Client: My target is a regulator of competence-specific genes from Actinomyces, possibly just one domain of it: MTPMATDSKDERRSADTALVRELLDGLAPLRCRARAMFGAWMIYVDDKPLCIVDNGEVFIKRSTADALFEGIAQLAPPYPGAKDYWLLDGALLRASPDRVRELVAAVADALPEPKRRPAPPASR

My starting binder is this nanobody: EVQLVESGGGLVQAGGSLRLSCAASGSISRINFMGWYRQAPGKQRVVVASIDDLGDTIYSNSVKGRFTISRDNAKNTVYLQMNSLKPEDTAVYYCWLSNEEDDEYWGQGTQVTVSS

In silico complex, binder last:
């Protein structure tokens, strides 16, 4: 028979949509976009996959900028079986959007360029 | 409507290899992510690997180094090369994708069984 029902698009979007919007607003003027990824959100910065938002939490990809996160974030997998990302403290996200933007910008600079040219976005 | 068709599953001895394929057809907006997840009996469904439209890949720790995901954008097809298979890899493997409008689609699954 068919596999068990998976989470619906509407359910996932409702759970984290406000957080993603607030995150993207705080990251301006960094060039960002969000894409649905298996019940979570992937946040791209300069076309580099950089943050995962899942279940109300924000995870930032490890990079050569890891030293910036020591003492202010903890390592955790964003979903079962995943490699560790830096899990940001909710208080930091709410109180210090400029600091979050600086951290994200540093990671974006540290991550490699995309292997392919990005396609134009469907909407502006 | 989008249709996902998986193939390549089967029975294999531990240490062996299989290659899964999943072709997407129908009226499809531009595809962002394609990937594979799996579900063993009595276990939750977990992500195995994904690949985005720019070639970036993500693997679960349990398969990294043994499995390789790839995609052929001209054919809207994603592949999973599974090497060094272990009994713990036994599961139903599901193809999935998301498009530029953040719609997600799931395949019906293909059984992979790894005997000791």
């Amino acid at each position: 028979m068919t596999p068990m029902a998976t989470d619906s698009k509407d359910e996932r979007r409702s759970a984290d949509t406000a957080l993603v919007r607030e995150l993207l607003d705080g990251l301006a003027p960094l060039r960002c976009r969000a894409r649905a990824m298996f019940g979570a959100w992937m946040i791209y910065v300069d076309d580099k996959p950089l943050c995962i938002v899942d279940n109300g939490e924000v995870f930032i990809k490890r990079s050569t900028a890891d030293a910036l996160f020591e003492g202010i974030a903890q390592l955790a997998p964003p979903y079962p079986g995943a490699k560790d990302y830096w899990l940001l403290d909710g208080a930091l996200l709410r109180a210090s959007p400029d600091r979050v933007r600086e951290l994200v910008a540093a990671v974006a600079d540290a991550l490699p360029e995309p292997k392919r040219r990005p396609a134009p976005p469907a909407s502006r | 409507e989008v249709q996902l068709v998986e193939s390549g599953g089967g029975l294999v001895q531990a240490g062996g290899s299989l290659r899964l394929s999943c072709a997407a057809s129908g009226s499809i907006s531009r595809i962002n992510f394609m990937g594979w997840y799996r579900q063993a009996p009595g276990k939750q469904r977990v992500v195995v690997a994904s690949i985005d439209d720019l070639g970036d890949t993500i693997y679960s720790n349990s398969v990294k180094g043994r499995f390789t995901i790839s995609r052929d954008n001209a054919k809207n097809t994603v592949y999973l090369q599974m090497n060094s298979l272990k009994p713990e890899d036994t599961a139903v493997y599901y193809c999935w994708l998301s498009n530029e409008e953040d719609d997600e689609y799931w395949g019906q699954g293909t059984q992979v069984t790894v005997s000791s």

Where do they meet?

Consultant: The nanobody's three binding loops, the CDRs, and its framework cover the target's Met37, Met42 and Tyr44, on strands, and Phe38, in a loop. CDR1 and CDR2 also reach the target's proline-rich tail. Numbering is sequential along each chain, not by an antibody scheme. All structures and outcomes here are computed predictions about the interface, not measurements.

Client: Leu54 in CDR2 rests against target Pro114 and Pro118 and shares a backbone hydrogen bond with Arg116. Is L54F a predicted upgrade or downgrade for binding?

Consultant: A downgrade. The mutant has no reliable pose, so I can only infer that the ring fits poorly beside the tail.

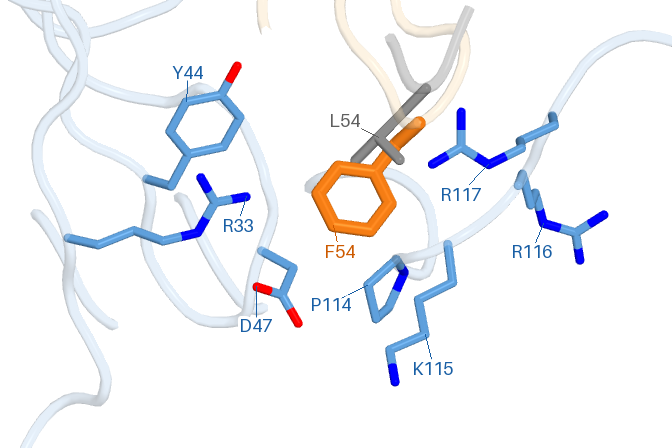
L54F near target Pro114 and Arg116, with the old side chain gray, the new one orange and target residues blue. Dashes in these pictures mark polar contacts in a single prediction; only those that persist from model to model count as bonds in the text.

Client: Glu101 in CDR3 has no steady target contact. Which way does E101L move predicted binding?

Consultant: Downward. The binder's placement becomes uncertain, and the contacts don't explain why.

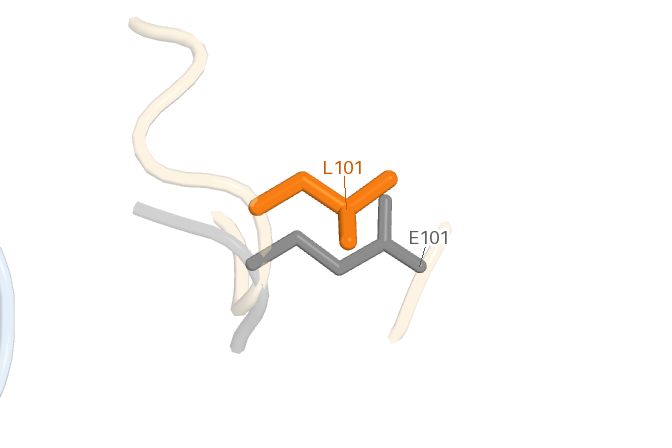
E101L, with no target residue close enough to draw.

Client: Phe33 in CDR1 lies against target Met37, Met42 and Tyr44. Is F33L expected to keep, gain or lose binding?

Consultant: Likely to lose it. No convincing complex emerges; leucine may be too small to cover that hydrophobic patch.

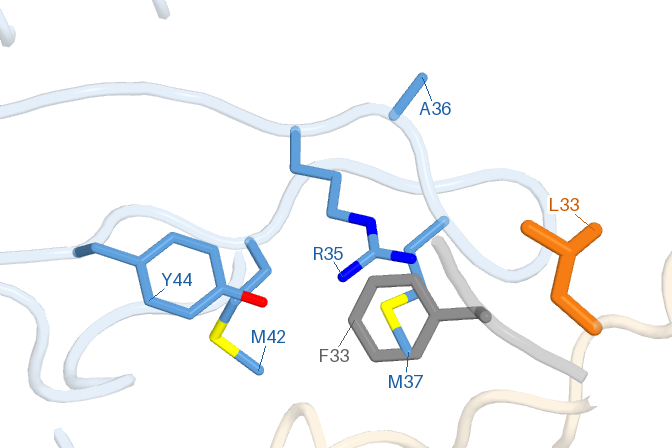
F33L beside target Met37, Met42 and Tyr44.

Client: In CDR2, Gly55 grazes target Lys115 and Arg116, and Ile58 grazes target Met37, Met42, Tyr79 and Tyr85. CDR3's Glu100 just reaches target Ala122. How does G55N with I58T and E100Y rank in predicted binding?

Consultant: Below the incumbent, our best so far, which is still the starting design. The pose is unsettled, and no single mutation can be blamed.

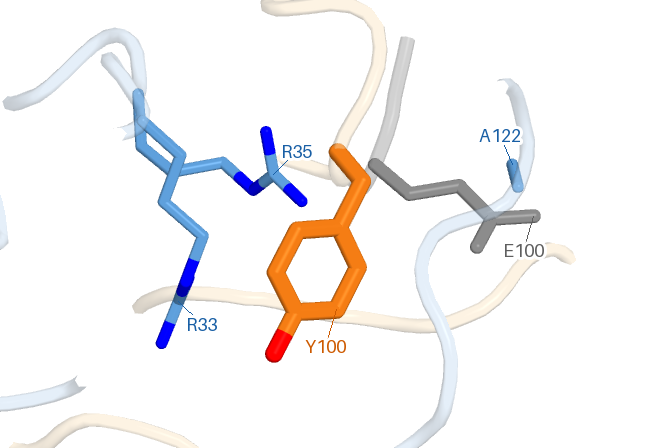
E100Y, overlaid on the incumbent's pose, near target Arg33, Arg35 and Ala122.

Client: Take G55A, D56N and D103S. Gly55 skims the tail, CDR2's Asp56 touches target Pro49 and forms a salt bridge with Lys61, and CDR3's Asp103 has no steady partner. Predicted upgrade or downgrade?

Consultant: An upgrade, and all three carry forward. The pose shifts: Ala55 packs against target Lys115 and Arg116, Asn56 keeps target Pro49 without the salt bridge, and Ser103 stays unengaged. The binder's Asp52 and Leu54 gain packing on target Tyr44 and Asp47, respectively. Alanine's methyl may fill a small gap, but its contribution isn't isolated.

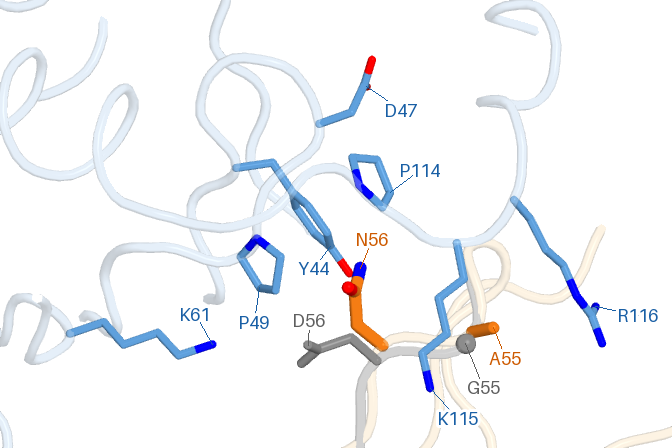
D56N and G55A among target Pro49, Lys61, Lys115 and Arg116.

Client: Now A55V, I58Y and E104D. Ala55 sits against the tail, and Ile58 brushes target Met37, Met42 and Tyr79. CDR3's Glu104 pairs with target Arg13 and hydrogen-bonds to the backbone of Phe38 and Gly39. Which way does predicted binding go?

Consultant: Sharply downward, with no dependable pose. Aspartate may fall short of glutamate's partners, or either larger residue may crowd the interface.

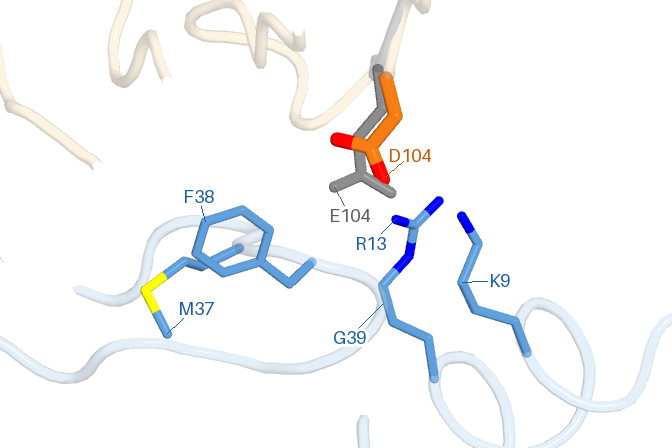
E104D, overlaid on the incumbent's pose, near target Arg13, Phe38 and Gly39.

Client: Ser50 in CDR2 makes no lasting contact. Should I expect S50Y to keep, gain or lose binding?

Consultant: Expect a loss. Tyr50 reaches target Met37, and the binder's Asn61 gains a hydrogen bond to the backbone of target Gly81. Those gains don't explain the result; perhaps accommodating the ring costs more than it returns.

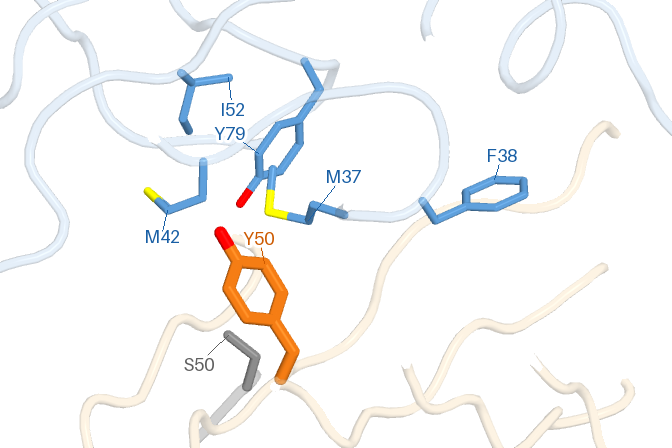
S50Y beside target Met37, Phe38 and Tyr79.

Client: Consider L54I, S98D and D102T. Leu54 contacts target Asp47 and the tail. In CDR3, Ser98 and Asp102 both hydrogen-bond to target Ala36's backbone, and Asp102 also leans on target Ala36 and Trp41. Where does this mutant rank?

Consultant: Far below the incumbent in predicted binding, and it can't be placed with confidence. Disturbed bonding to Ala36 is plausible, though the three effects can't be separated.

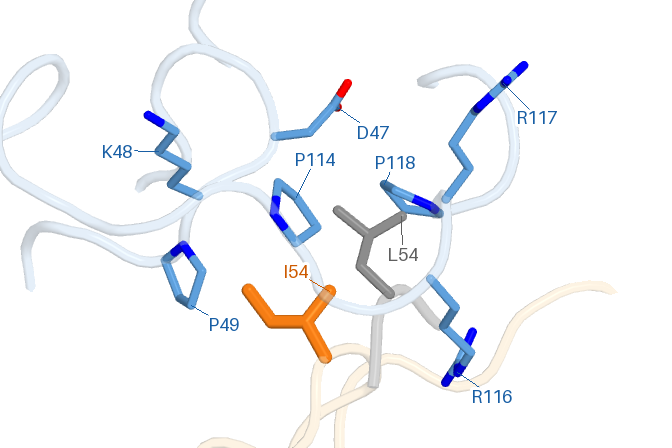
L54I near target Asp47, Pro114 and Pro118.

Client: Trp96 in CDR3 packs against target Met37 and Phe38. Is W96Y an upgrade or a downgrade?

Consultant: A large predicted upgrade, making it the incumbent. Tyr96 keeps both contacts and adds a hydrogen bond to target Phe38's backbone, while the binder's Glu104 gains packing on target Ala36. Tyrosine seems to preserve the aromatic cover while putting a hydroxyl where the backbone can use it.

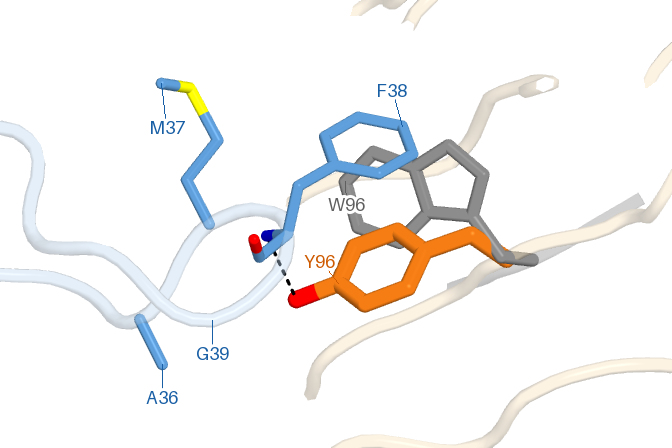
W96Y beside target Met37, Phe38 and Gly39.

Client: Arg30 in CDR1 lies along target Ala119 and hydrogen-bonds to Pro120's backbone. What direction does predicted binding take with R30W?

Consultant: Steeply downward, without a trustworthy pose. A rigid ring probably can't reproduce arginine's flexible reach to the tail's backbone.

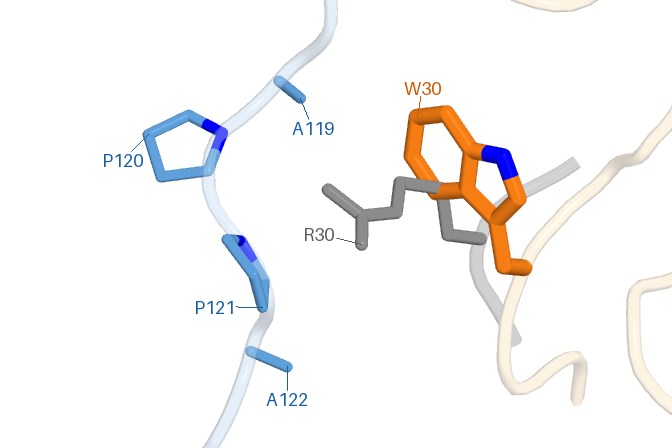
R30W, overlaid on the incumbent's pose, near target Ala119 and Pro120.

Client: Asp102 still contacts target Ala36 and Trp41, and its backbone now bonds to target Arg13. Is D102Y expected to keep, gain or lose binding?

Consultant: Likely to lose a great deal. No clear pose forms. The spot may need a short polar side chain and lack room for a ring.

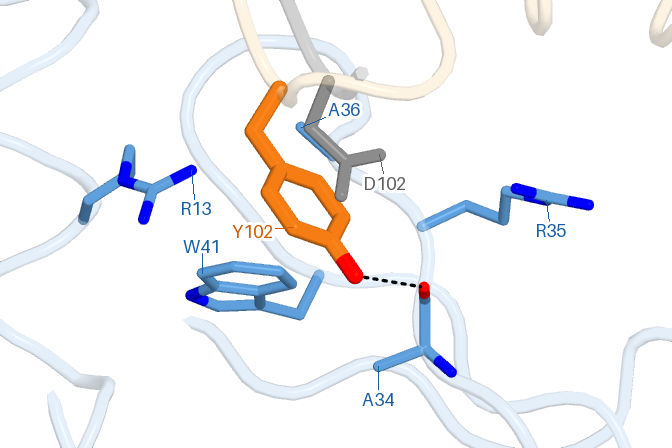
D102Y among target Arg13, Ala36 and Trp41.

Client: Back to Phe33, on target Met37, Met42 and Tyr44. How does F33W rank in predicted binding?

Consultant: Above the incumbent, which it replaces. Trp33 keeps those contacts, reaches target Pro49 and hydrogen-bonds to Tyr44, while the binder's Ile58 settles against target Met37. Given leucine's result, this patch seems to reward a broad aromatic face, and tryptophan also brings a hydrogen-bond donor.

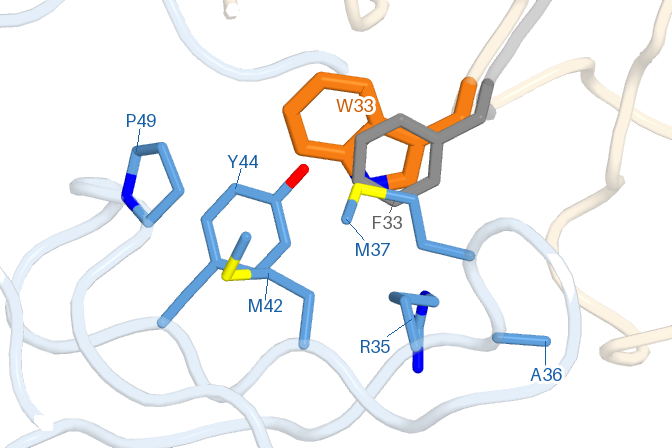
F33W beside target Met37, Met42, Tyr44 and Pro49.

Client: Arg30 still holds target Ala119 and Pro120. Is R30Y a predicted upgrade or downgrade?

Consultant: A large downgrade, leaving the pose in doubt. Both aromatics tried here fare badly, suggesting that arginine's reach or charge matters.

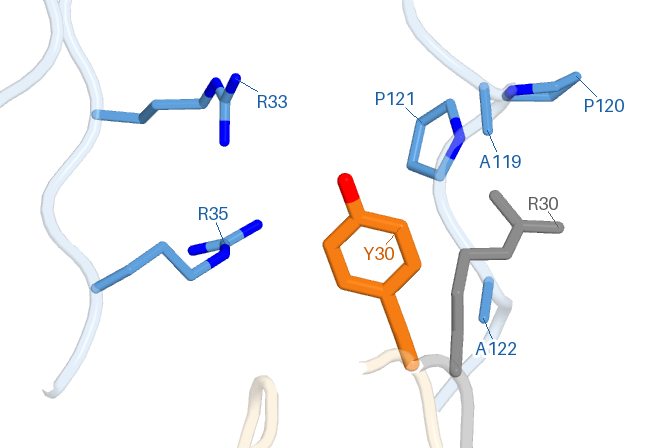
R30Y, overlaid on the incumbent's pose, near target Ala119 and Pro120.

Client: Asn56 touches target Pro49, Ser98 bonds to and packs against target Ala36, and Glu101 has no steady partner. Which way do N56F, S98A and E101R together move predicted binding?

Consultant: Far downward, with no reliable placement. Alanine removes Ser98's hydrogen-bonding hydroxyl, but bulk at 56 or charge reversal at 101 could also be responsible.

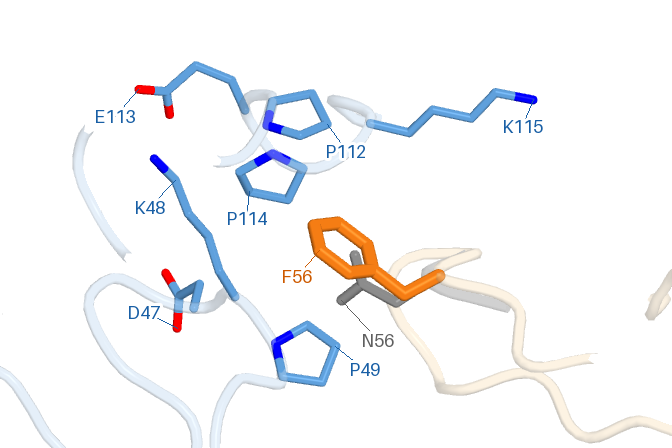
N56F near target Asp47, Pro49 and Pro114.

Client: Take L54I, Y96I and S98G. Leu54 holds target Asp47 and the tail, Tyr96 covers target Met37 and Phe38, and Ser98 bonds to target Ala36. Is binding expected to hold, rise or fall?

Consultant: Likely to fall greatly. Ile54 still packs but lacks the backbone bonds to the tail, while Ile96 and Gly98 lose steady contact. The binder's Trp33 leaves target Met42 and Tyr44 and bonds to Ala36's backbone, and its Asp53 gains a salt bridge with target Arg35. Losing two CDR3 anchors may let the interface slip, though no mutation is isolated.

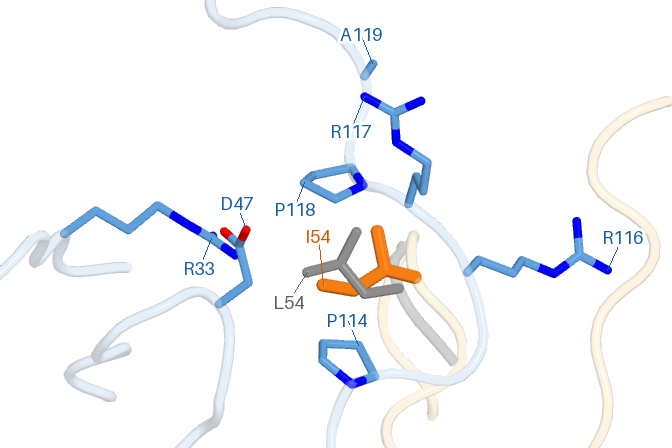
L54I among target Asp47, Pro114, Arg116 and Pro118.

Client: Asp52 in CDR2 packs against target Tyr44 and hydrogen-bonds to it. How does D52F rank?

Consultant: Far below the incumbent in predicted binding, with no credible pose. Phenylalanine can't make that bond and may be too bulky.

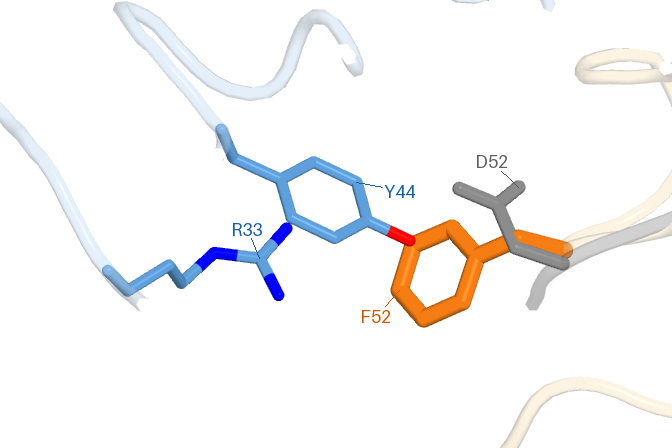
D52F, overlaid on the incumbent's pose, near target Arg33 and Tyr44.

Client: Which design comes out best overall?

Consultant: The one carrying F33W, G55A, D56N, W96Y and D103S. It has a confidently modelled interface and is predicted to bind far better than the start: EVQLVESGGGLVQAGGSLRLSCAASGSISRINWMGWYRQAPGKQRVVVASIDDLANTIYSNSVKGRFTISRDNAKNTVYLQMNSLKPEDTAVYYCYLSNEEDSEYWGQGTQVTVSS

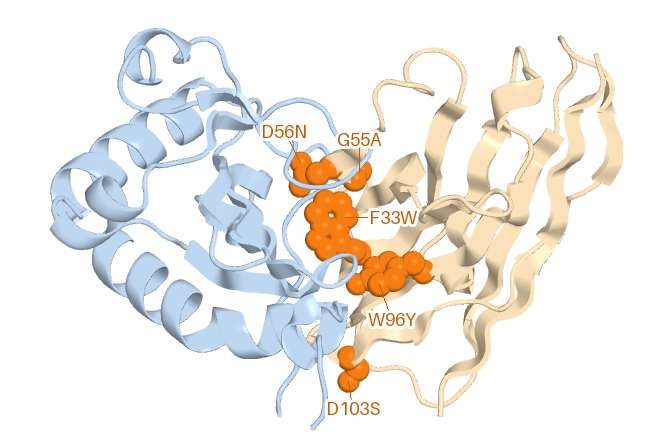
The whole final complex, target pale blue and binder pale orange, with side chains that differ from the start as orange spheres.

Client: So what does this target want from a binder?

Consultant: The predictions favor aromatics that both pack and hydrogen-bond at the hydrophobic center: tryptophan at binder position 33, over target Met37, Met42 and Tyr44, and tyrosine at 96, over target Met37 and Phe38.

Around them, they favor keeping the polar partners: Asp52 for target Tyr44, Ser98 and Asp102 for target Ala36's backbone, and Glu104 for target Arg13 and the Phe38 loop. Along the tail, they favor the binder's flexible Arg30, aliphatic Leu54 and small Ala55. The evidence for 55, 98 and 104 comes only from combined mutations, so it is less certain.

They disfavor shrinking position 33, putting leucine at 101, and adding aromatic bulk at 30, 50, 52, 54 or 102, even where, as at 50, it creates new contacts.